User: The target is a bacterial HypC/HybG/HupF family hydrogenase formation chaperone, and the binder is an antibody Fv.

Target: MCLAVPGKLIEIFDEASLKMGRIDYNGTVTKACLEYVPEARVGQYALVHAGFAISILDEEEARHSLAAWQELKEKMEGL

Starting design: VH: QITLKESGPTLVKPTQTLTLTCTVSGFDMTILAVHWIRQPPGKALEWLGVIYDGVPPRYNAAFMSRLTITKDNSKNQVVLTMNNMDPVDTATYYCARDTGSTLAFAYWGQGTLVTVSS VL: DIQMTQSPSSLSASVGDRVTITCKASQDINDDLAWYQQKPGKAPKLLIYDATKRATGVPDRFSGSGYGTDFTFTISSLQPEDIATYFCQQGKQISGTFGQGTKLEIK

In silico complex, binder last:
Amino acid sequence: MCLAVPGKLIEIFDEASLKMGRIDYNGTVTKACLEYVPEARVGQYALVHAGFAISILDEEEARHSLAAWQELKEKMEGL
Amino acid sequence: QITLKESGPTLVKPTQTLTLTCTVSGFDMTILAVHWIRQPPGKALEWLGVIYDGVPPRYNAAFMSRLTITKDNSKNQVVLTMNNMDPVDTATYYCARDTGSTLAFAYWGQGTLVTVSS
Amino acid sequence: DIQMTQSPSSLSASVGDRVTITCKASQDINDDLAWYQQKPGKAPKLLIYDATKRATGVPDRFSGSGYGTDFTFTISSLQPEDIATYFCQQGKQISGTFGQGTKLEIK
Repeated sequence: MCLAVPGKLIEIFDEASLKMGRIDYNGTVTKACLEYVPEARVGQYALVHAGFAISILDEEEARHSLAAWQELKEKMEGL
Repeated sequence: QITLKESGPTLVKPTQTLTLTCTVSGFDMTILAVHWIRQPPGKALEWLGVIYDGVPPRYNAAFMSRLTITKDNSKNQVVLTMNNMDPVDTATYYCARDTGSTLAFAYWGQGTLVTVSS
Repeated sequence: DIQMTQSPSSLSASVGDRVTITCKASQDINDDLAWYQQKPGKAPKLLIYDATKRATGVPDRFSGSGYGTDFTFTISSLQPEDIATYFCQQGKQISGTFGQGTKLEIK
């Protein structure tokens, strides 16, 4: 099962000739390769797998995904 | 050539509002962020906040009630506003940018001294 | 919040000495650790990033090591121009928490 949490793309930079993004997960940052999503822009949400951004979500898709993840998290903590 | 420069220096009275402008050149603020960091005399650096393009700013929780960061990409300017200044807010204020590959600050303005006294 | 604890707070050494400064994170930050040099009246200068990598133009006598929570910064042979305050900074969280600094003086 692949349940990915969307992260917000907050910076775009080059590293070793690859287009890279800094992804924000509620204050904790990581980086991901953007070569599969060359149209990505700062402010969009990305799904990251194995260090690569594999898709870009619109605001509604990201909001829905984050809300579902938050509901799951609350149920797990209530157990 | 990447440069950042803070406006100032500034003398502010207690309770007044501080406004600082960082003017940048040599990089694209639509893809790279600008941070504000301060240093009280003889003390540690304190991160204040960061502004991204099209994304709400993030602020240090200790200051977020009185801190606003905005930018104008067409003017290459980032503006720090801090309400209700107190003598403990006396510090050198810096704007800064990360390396581009890691969240470590490679590019700093020269800093501007803000003195808060009656 | 990730807190950075640096030791010692001050240090006095002779030219040619090996100088070691440590930094401890309150939680695991992998290798997201930077070291800075700051001289009086000047902006900080980035020396080391990703715990071990020297920034461009930084002399070989400066080095860093560590992973997780415990980090070390070393000057292999102290030079007169190395008088400064040195501090670490975590880059795992956006807030970029800084150590309180180590003031280095020459005897």

How does the design sit?

Expert: All structures and binding effects here are computed, not measured, and may be mistaken. Numbering is sequential along each chain, and residues labelled heavy or light are the antibody's.

Heavy Ile31 forms a backbone hydrogen bond with target Ile12, while heavy Ala33, Tyr52 and Val55 cover target Lys8, Ile10 and Glu11. Heavy Arg58 and Asp98 form salt bridges with target Asp24 and Arg22, respectively, and heavy Ser101 rests on target Phe13 and Glu15. Light Lys92 and Ile94 pair with the backbone of target Val29 and Gly27.

User: What does heavy Ile31Asn do?

Expert: Predicted binding is about the same, so the start remains the running best. In CDR-H1, asparagine keeps the backbone bond and packing with target Ile12 and also reaches target Val42. A backbone bond needs no particular side chain, which may explain the tolerance.

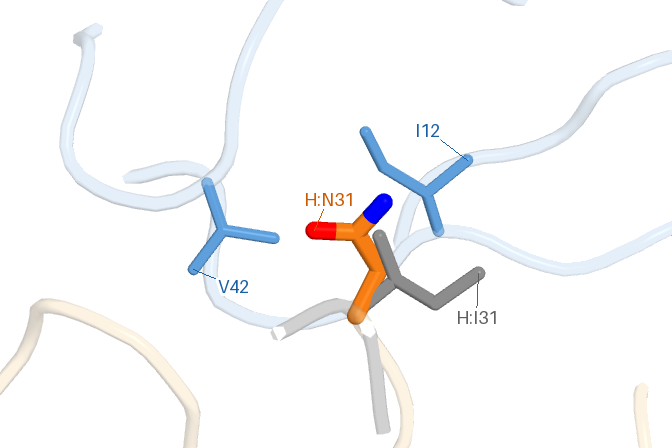
Heavy Ile31Asn, with the old side chain gray, the new one orange, and target Ile12 and Val42 blue. In every panel, a dashed line is a polar contact in that particular model; the text goes by what most predictions agree on, which may be fewer bonds.

User: And heavy Arg58Lys?

Expert: It ranks far worse. The CDR-H2 arginine pairs with target Asp24, whereas the mutant cannot be placed reliably on the target. Lysine keeps the positive charge, so charge alone does not explain this.

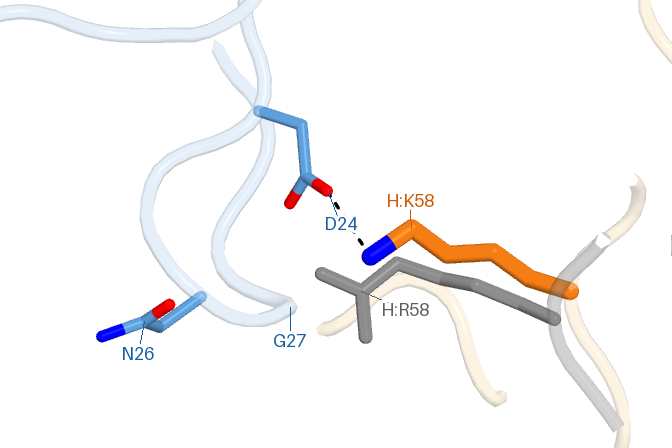
Heavy Arg58Lys beside target Asp24, Asn26 and Gly27.

User: How about light Ile94Phe?

Expert: That is a large predicted loss. This CDR-L3 isoleucine nestles against target Asp24, Gly27 and Val29; with phenylalanine, no convincing complex emerges. The ring may be too bulky where the two backbones meet.

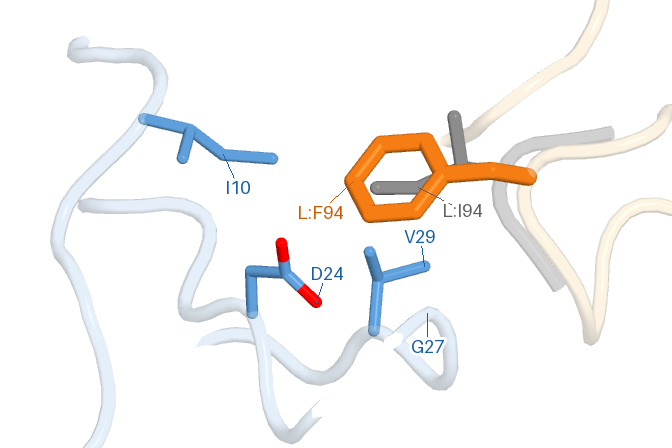
Light Ile94Phe overlaid on the earlier design's pose, with target Ile10, Asp24, Gly27 and Val29.

User: What happens with heavy Tyr52Met?

Expert: Predicted binding is much weaker. Tyrosine in CDR-H2 lies against target Ile10 and Glu11, while the mutant's placement is uncertain. Flexible methionine probably cannot replace the ring's broad, rigid surface.

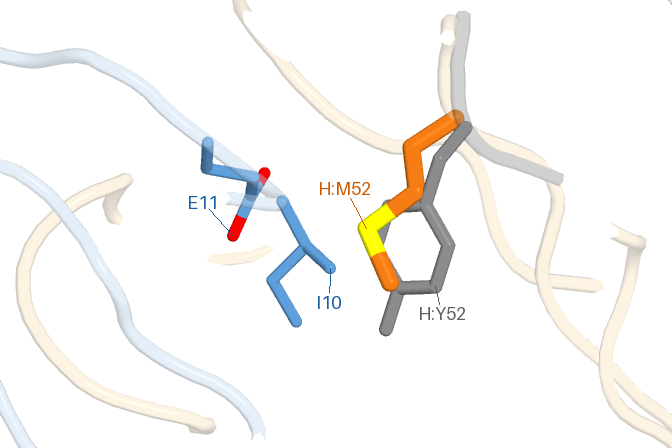
Heavy Tyr52Met overlaid on the earlier design's pose, with target Ile10 and Glu11.

User: And its neighbour, heavy Asp53Ile?

Expert: This mutant ranks worse. Aspartate grazes target Val42 and Gly43, and isoleucine only brushes the valine. Meanwhile heavy Ile31 loses its bond and packing with target Ile12, and heavy Ala33 its packing with target Glu11, suggesting an indirect disturbance of CDR-H1.

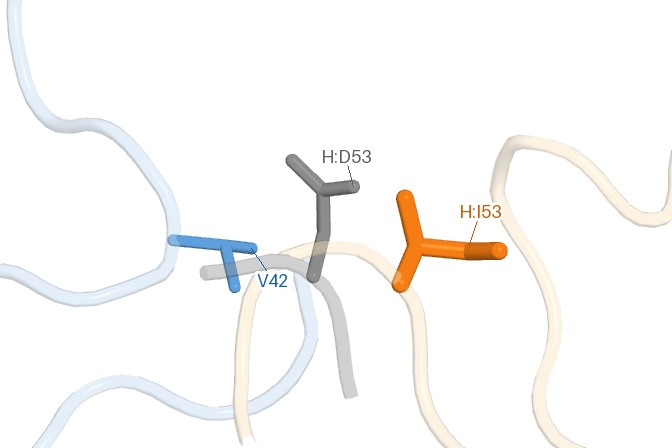
Heavy Asp53Ile near target Val42.

User: What about heavy Ser101Asp?

Expert: It is predicted to destabilize the complex severely. The CDR-H3 serine contacts target Phe13 and Glu15, and its backbone bonds to target Lys31. The mutant has no dependable pose, plausibly because aspartate repels that glutamate.

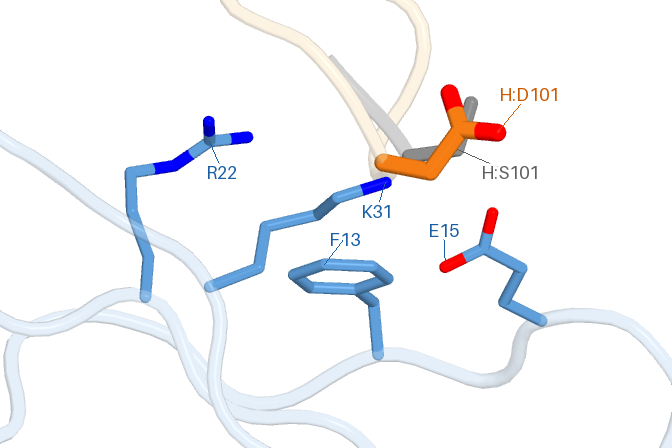
Heavy Ser101Asp among target Phe13, Glu15, Arg22 and Lys31.

User: How does heavy Ala33Tyr fare?

Expert: It ranks much worse. Alanine sits against target Glu11 and bonds to it through the backbone. With tyrosine, the binding arrangement becomes unclear; so close an approach likely leaves no room for a ring.

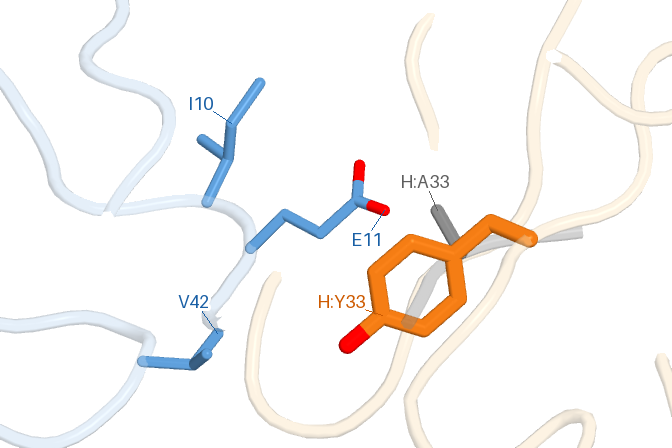
Heavy Ala33Tyr with target Ile10, Glu11 and Val42.

User: And heavy Gly100Ile?

Expert: The mutation is predicted to weaken binding greatly. Glycine skims target Phe13 and Arg22, and the mutant finds no trustworthy fit. A branched side chain may crowd the target or prevent a turn that glycine allows.

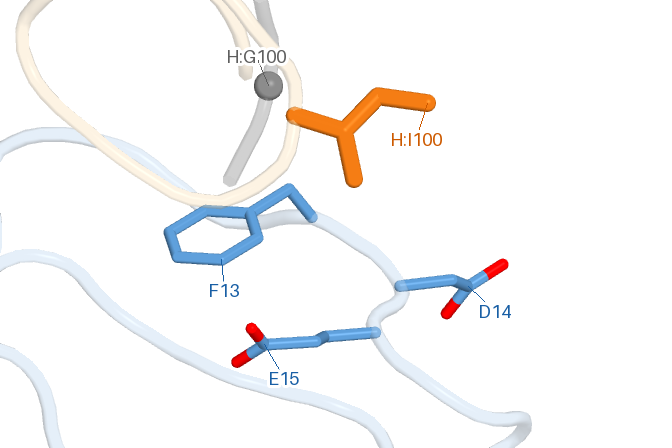
Heavy Gly100Ile beside target Phe13, Asp14 and Glu15.

User: What does heavy Asp98Ser do?

Expert: It ranks better and becomes the running best. The CDR-H3 aspartate pairs with target Arg22 but also sits near the like charge of target Glu11. Serine hardly touches either, yet heavy Leu32 now packs against that glutamate, while the arginine gains a backbone bond from heavy Gly100 and packing from heavy Leu103. Relieving the repulsion seems to outweigh losing the salt bridge.

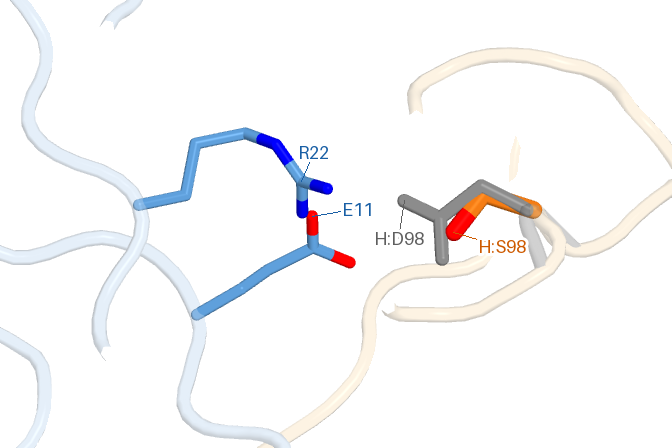
Heavy Asp98Ser with target Glu11 and Arg22.

User: With heavy Ser98 carried forward, what about heavy Ser101Pro?

Expert: There is no clear predicted change, so it is not kept. Proline preserves serine's contacts with target Phe13, Glu15 and Lys31, adding a backbone bond to target Arg22. The serine hydroxyl appears dispensable.

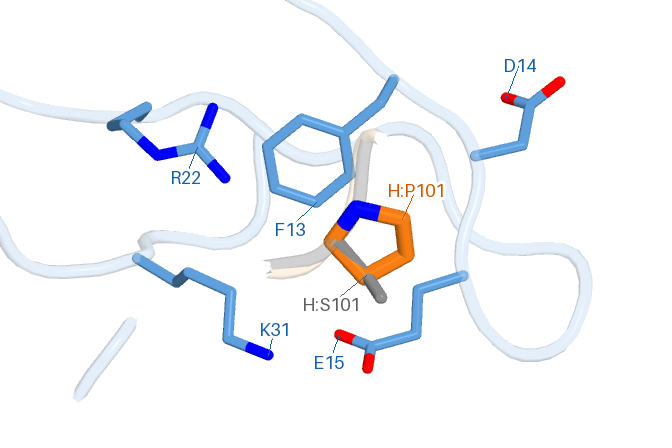
Heavy Ser101Pro among target Phe13, Asp14, Glu15, Arg22 and Lys31.

User: And heavy Leu32Asp?

Expert: Predicted binding is far weaker. Leucine leans on target Glu11, which aspartate scarcely contacts. Heavy Ile31 also loses its hold on target Ile12, and heavy Ala33 its packing on the glutamate. Repulsion between the acids may displace CDR-H1.

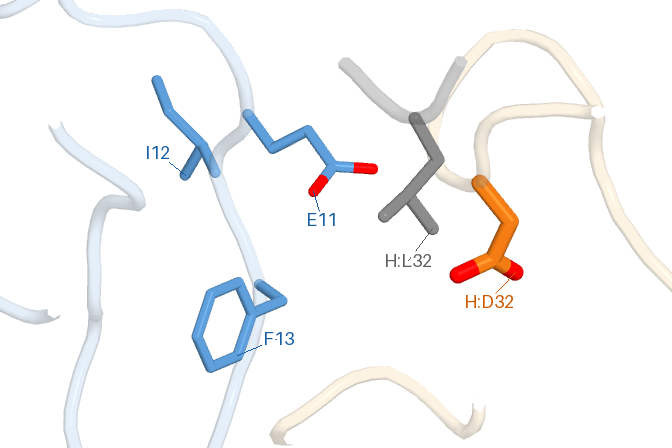
Heavy Leu32Asp beside target Glu11, Ile12 and Phe13.

User: What about heavy Leu32Pro?

Expert: That is a predicted loss. Proline has no lasting target contact, and heavy Ile31 again lets go of target Ile12, although heavy Val55 gains packing. Proline is uncharged, so leucine's shape and the loop's conformation probably matter too.

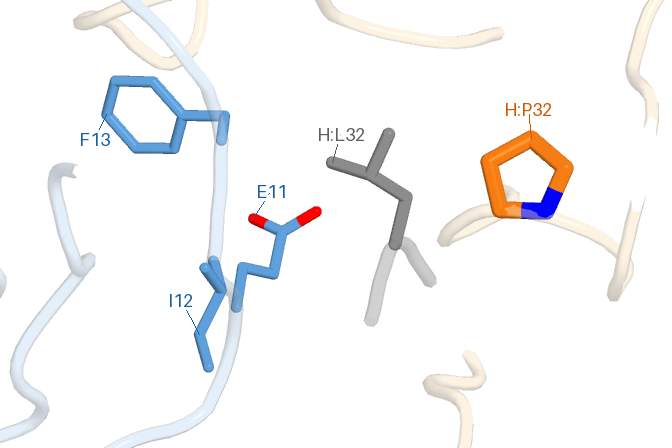
Heavy Leu32Pro near target Glu11, Ile12 and Phe13.

User: How does heavy Ser98Arg compare?

Expert: It ranks far below the running best. Serine lightly touches target Glu11 and Arg22, and arginine only the latter. That small contact change explains little, though crowding or repulsion between the arginines is possible.

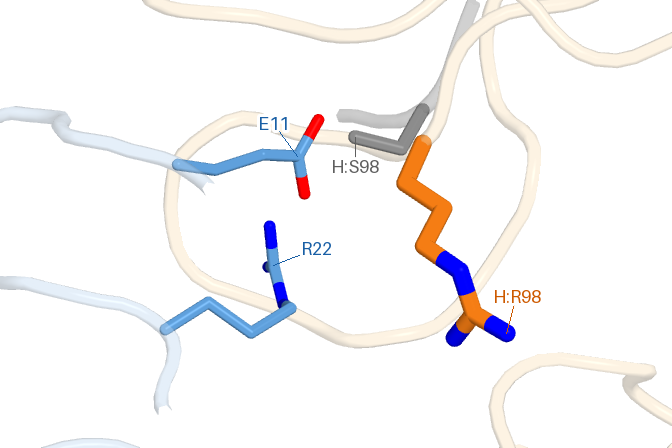
Heavy Ser98Arg with target Glu11 and Arg22.

User: And heavy Arg58Asn?

Expert: It ranks about level, and arginine stays. Asparagine gives up the salt bridge to target Asp24 with no steady contact in return, and heavy Ala33 loses packing on target Glu11. The bridge thus looks optional in this background, leaving the earlier lysine result unexplained.

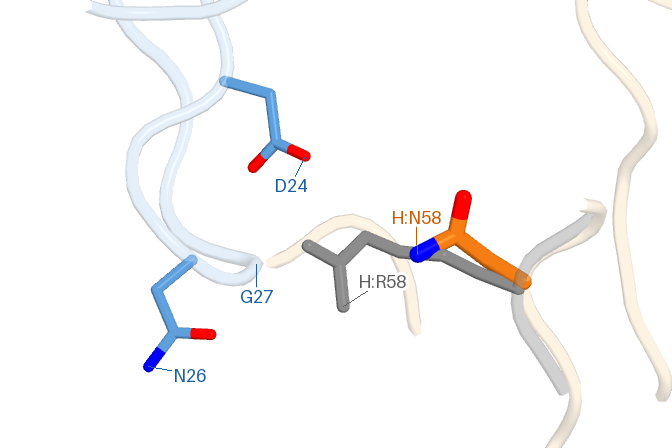
Heavy Arg58Asn beside target Asp24, Asn26 and Gly27.

User: What happens with heavy Leu32Trp?

Expert: The predicted loss is large. Tryptophan keeps leucine's packing on target Glu11 and adds target Phe13, but heavy Tyr52 comes off the glutamate and heavy Ile31 loses its backbone bond to target Ile12. Aspartate and proline break that bond too, suggesting leucine holds the loop in position.

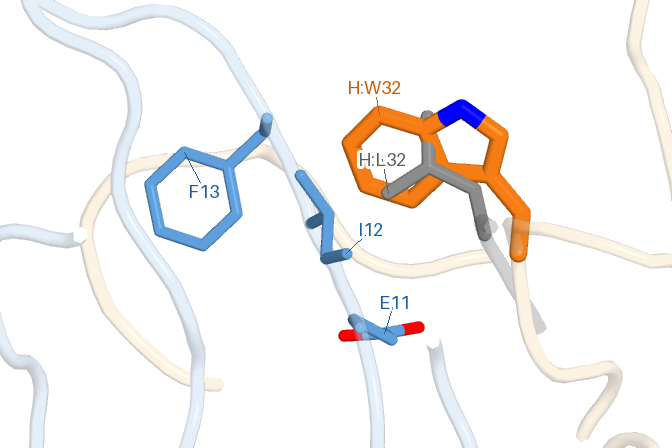
Heavy Leu32Trp with target Glu11, Ile12 and Phe13.

User: How about heavy Val55Ile?

Expert: Predicted binding is stronger, making this the running best. Valine in CDR-H2 rests on target Lys8; isoleucine keeps that contact and extends to target Ile10. Its extra carbon probably buries more nonpolar surface.

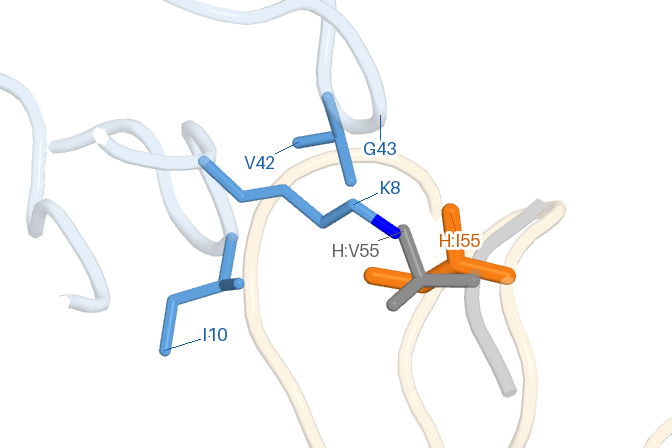
Heavy Val55Ile among target Lys8, Ile10, Val42 and Gly43.

User: Keeping heavy Ile55 too, what does light Gln93Arg do?

Expert: Predicted binding is essentially unchanged, so glutamine stays. Where glutamine grazes target Gly27 and Thr28, arginine packs against both and hydrogen-bonds to the threonine and the backbone of target Asn26. The cost of immobilizing and desolvating a long, charged side chain may cancel these additions.

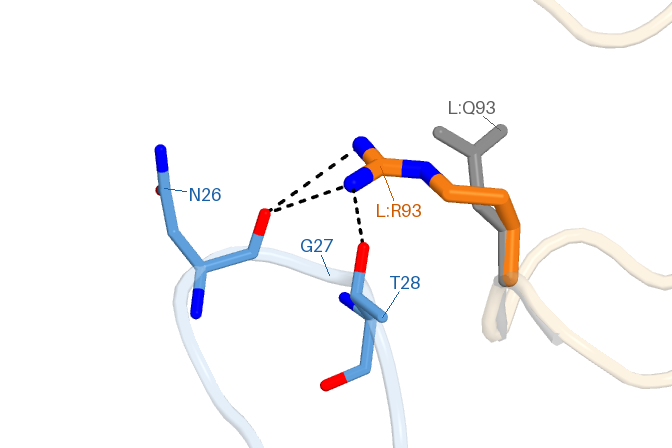
Light Gln93Arg beside target Asn26, Gly27 and Thr28.

User: And heavy Ser101Pro in this background?

Expert: It again ranks about the same and is not adopted. Proline matches serine's packing on target Phe13 and Glu15 and its backbone bond to target Lys31, this time without the extra bond to target Arg22.

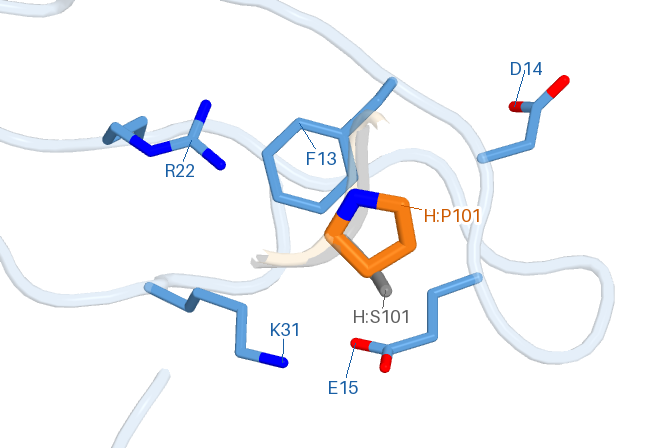
Heavy Ser101Pro with target Phe13, Asp14, Glu15, Arg22 and Lys31.

User: Which design is best overall?

Expert: Heavy Asp98Ser/Val55Ile, which ranks far better than the start, with moderate confidence in its predicted interface.

Final design: VH: QITLKESGPTLVKPTQTLTLTCTVSGFDMTILAVHWIRQPPGKALEWLGVIYDGIPPRYNAAFMSRLTITKDNSKNQVVLTMNNMDPVDTATYYCARSTGSTLAFAYWGQGTLVTVSS VL: DIQMTQSPSSLSASVGDRVTITCKASQDINDDLAWYQQKPGKAPKLLIYDATKRATGVPDRFSGSGYGTDFTFTISSLQPEDIATYFCQQGKQISGTFGQGTKLEIK

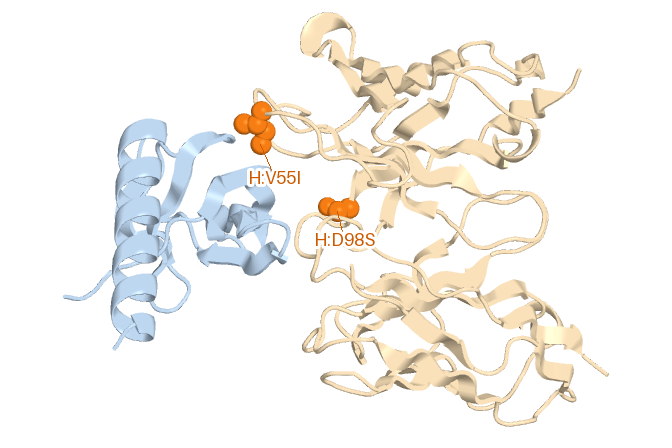
The whole final complex, with the target pale blue, the binder pale orange, and heavy Asp98Ser/Val55Ile as orange spheres.

User: What does this target want from a binder?

Expert: The predictions favor close packing along the target strand from Lys8 to Phe13. That means leucine at heavy 32, small alanine at heavy 33, aromatic tyrosine at heavy 52 and isoleucine at heavy 55. Heavy 31 accepts isoleucine or asparagine, both keeping the backbone bond to target Ile12.

In CDR-H3, they favor small, neutral serine at heavy 98, near the opposite charges of target Glu11 and Arg22, with glycine at heavy 100 and serine or proline at heavy 101. Light Lys92 and Ile94 supply backbone pairing to target Val29 and Gly27, with isoleucine preferred over phenylalanine.

They disfavor charge at heavy 98, aspartate at heavy 32 or 101, proline at heavy 32, added bulk at heavy 32, 33 or 100, isoleucine at heavy 53 and lysine at heavy 58. Extra contacts alone do not ensure a predicted gain; the favored changes are modest ones that ease a charge conflict or extend nonpolar packing while preserving the backbone bonds.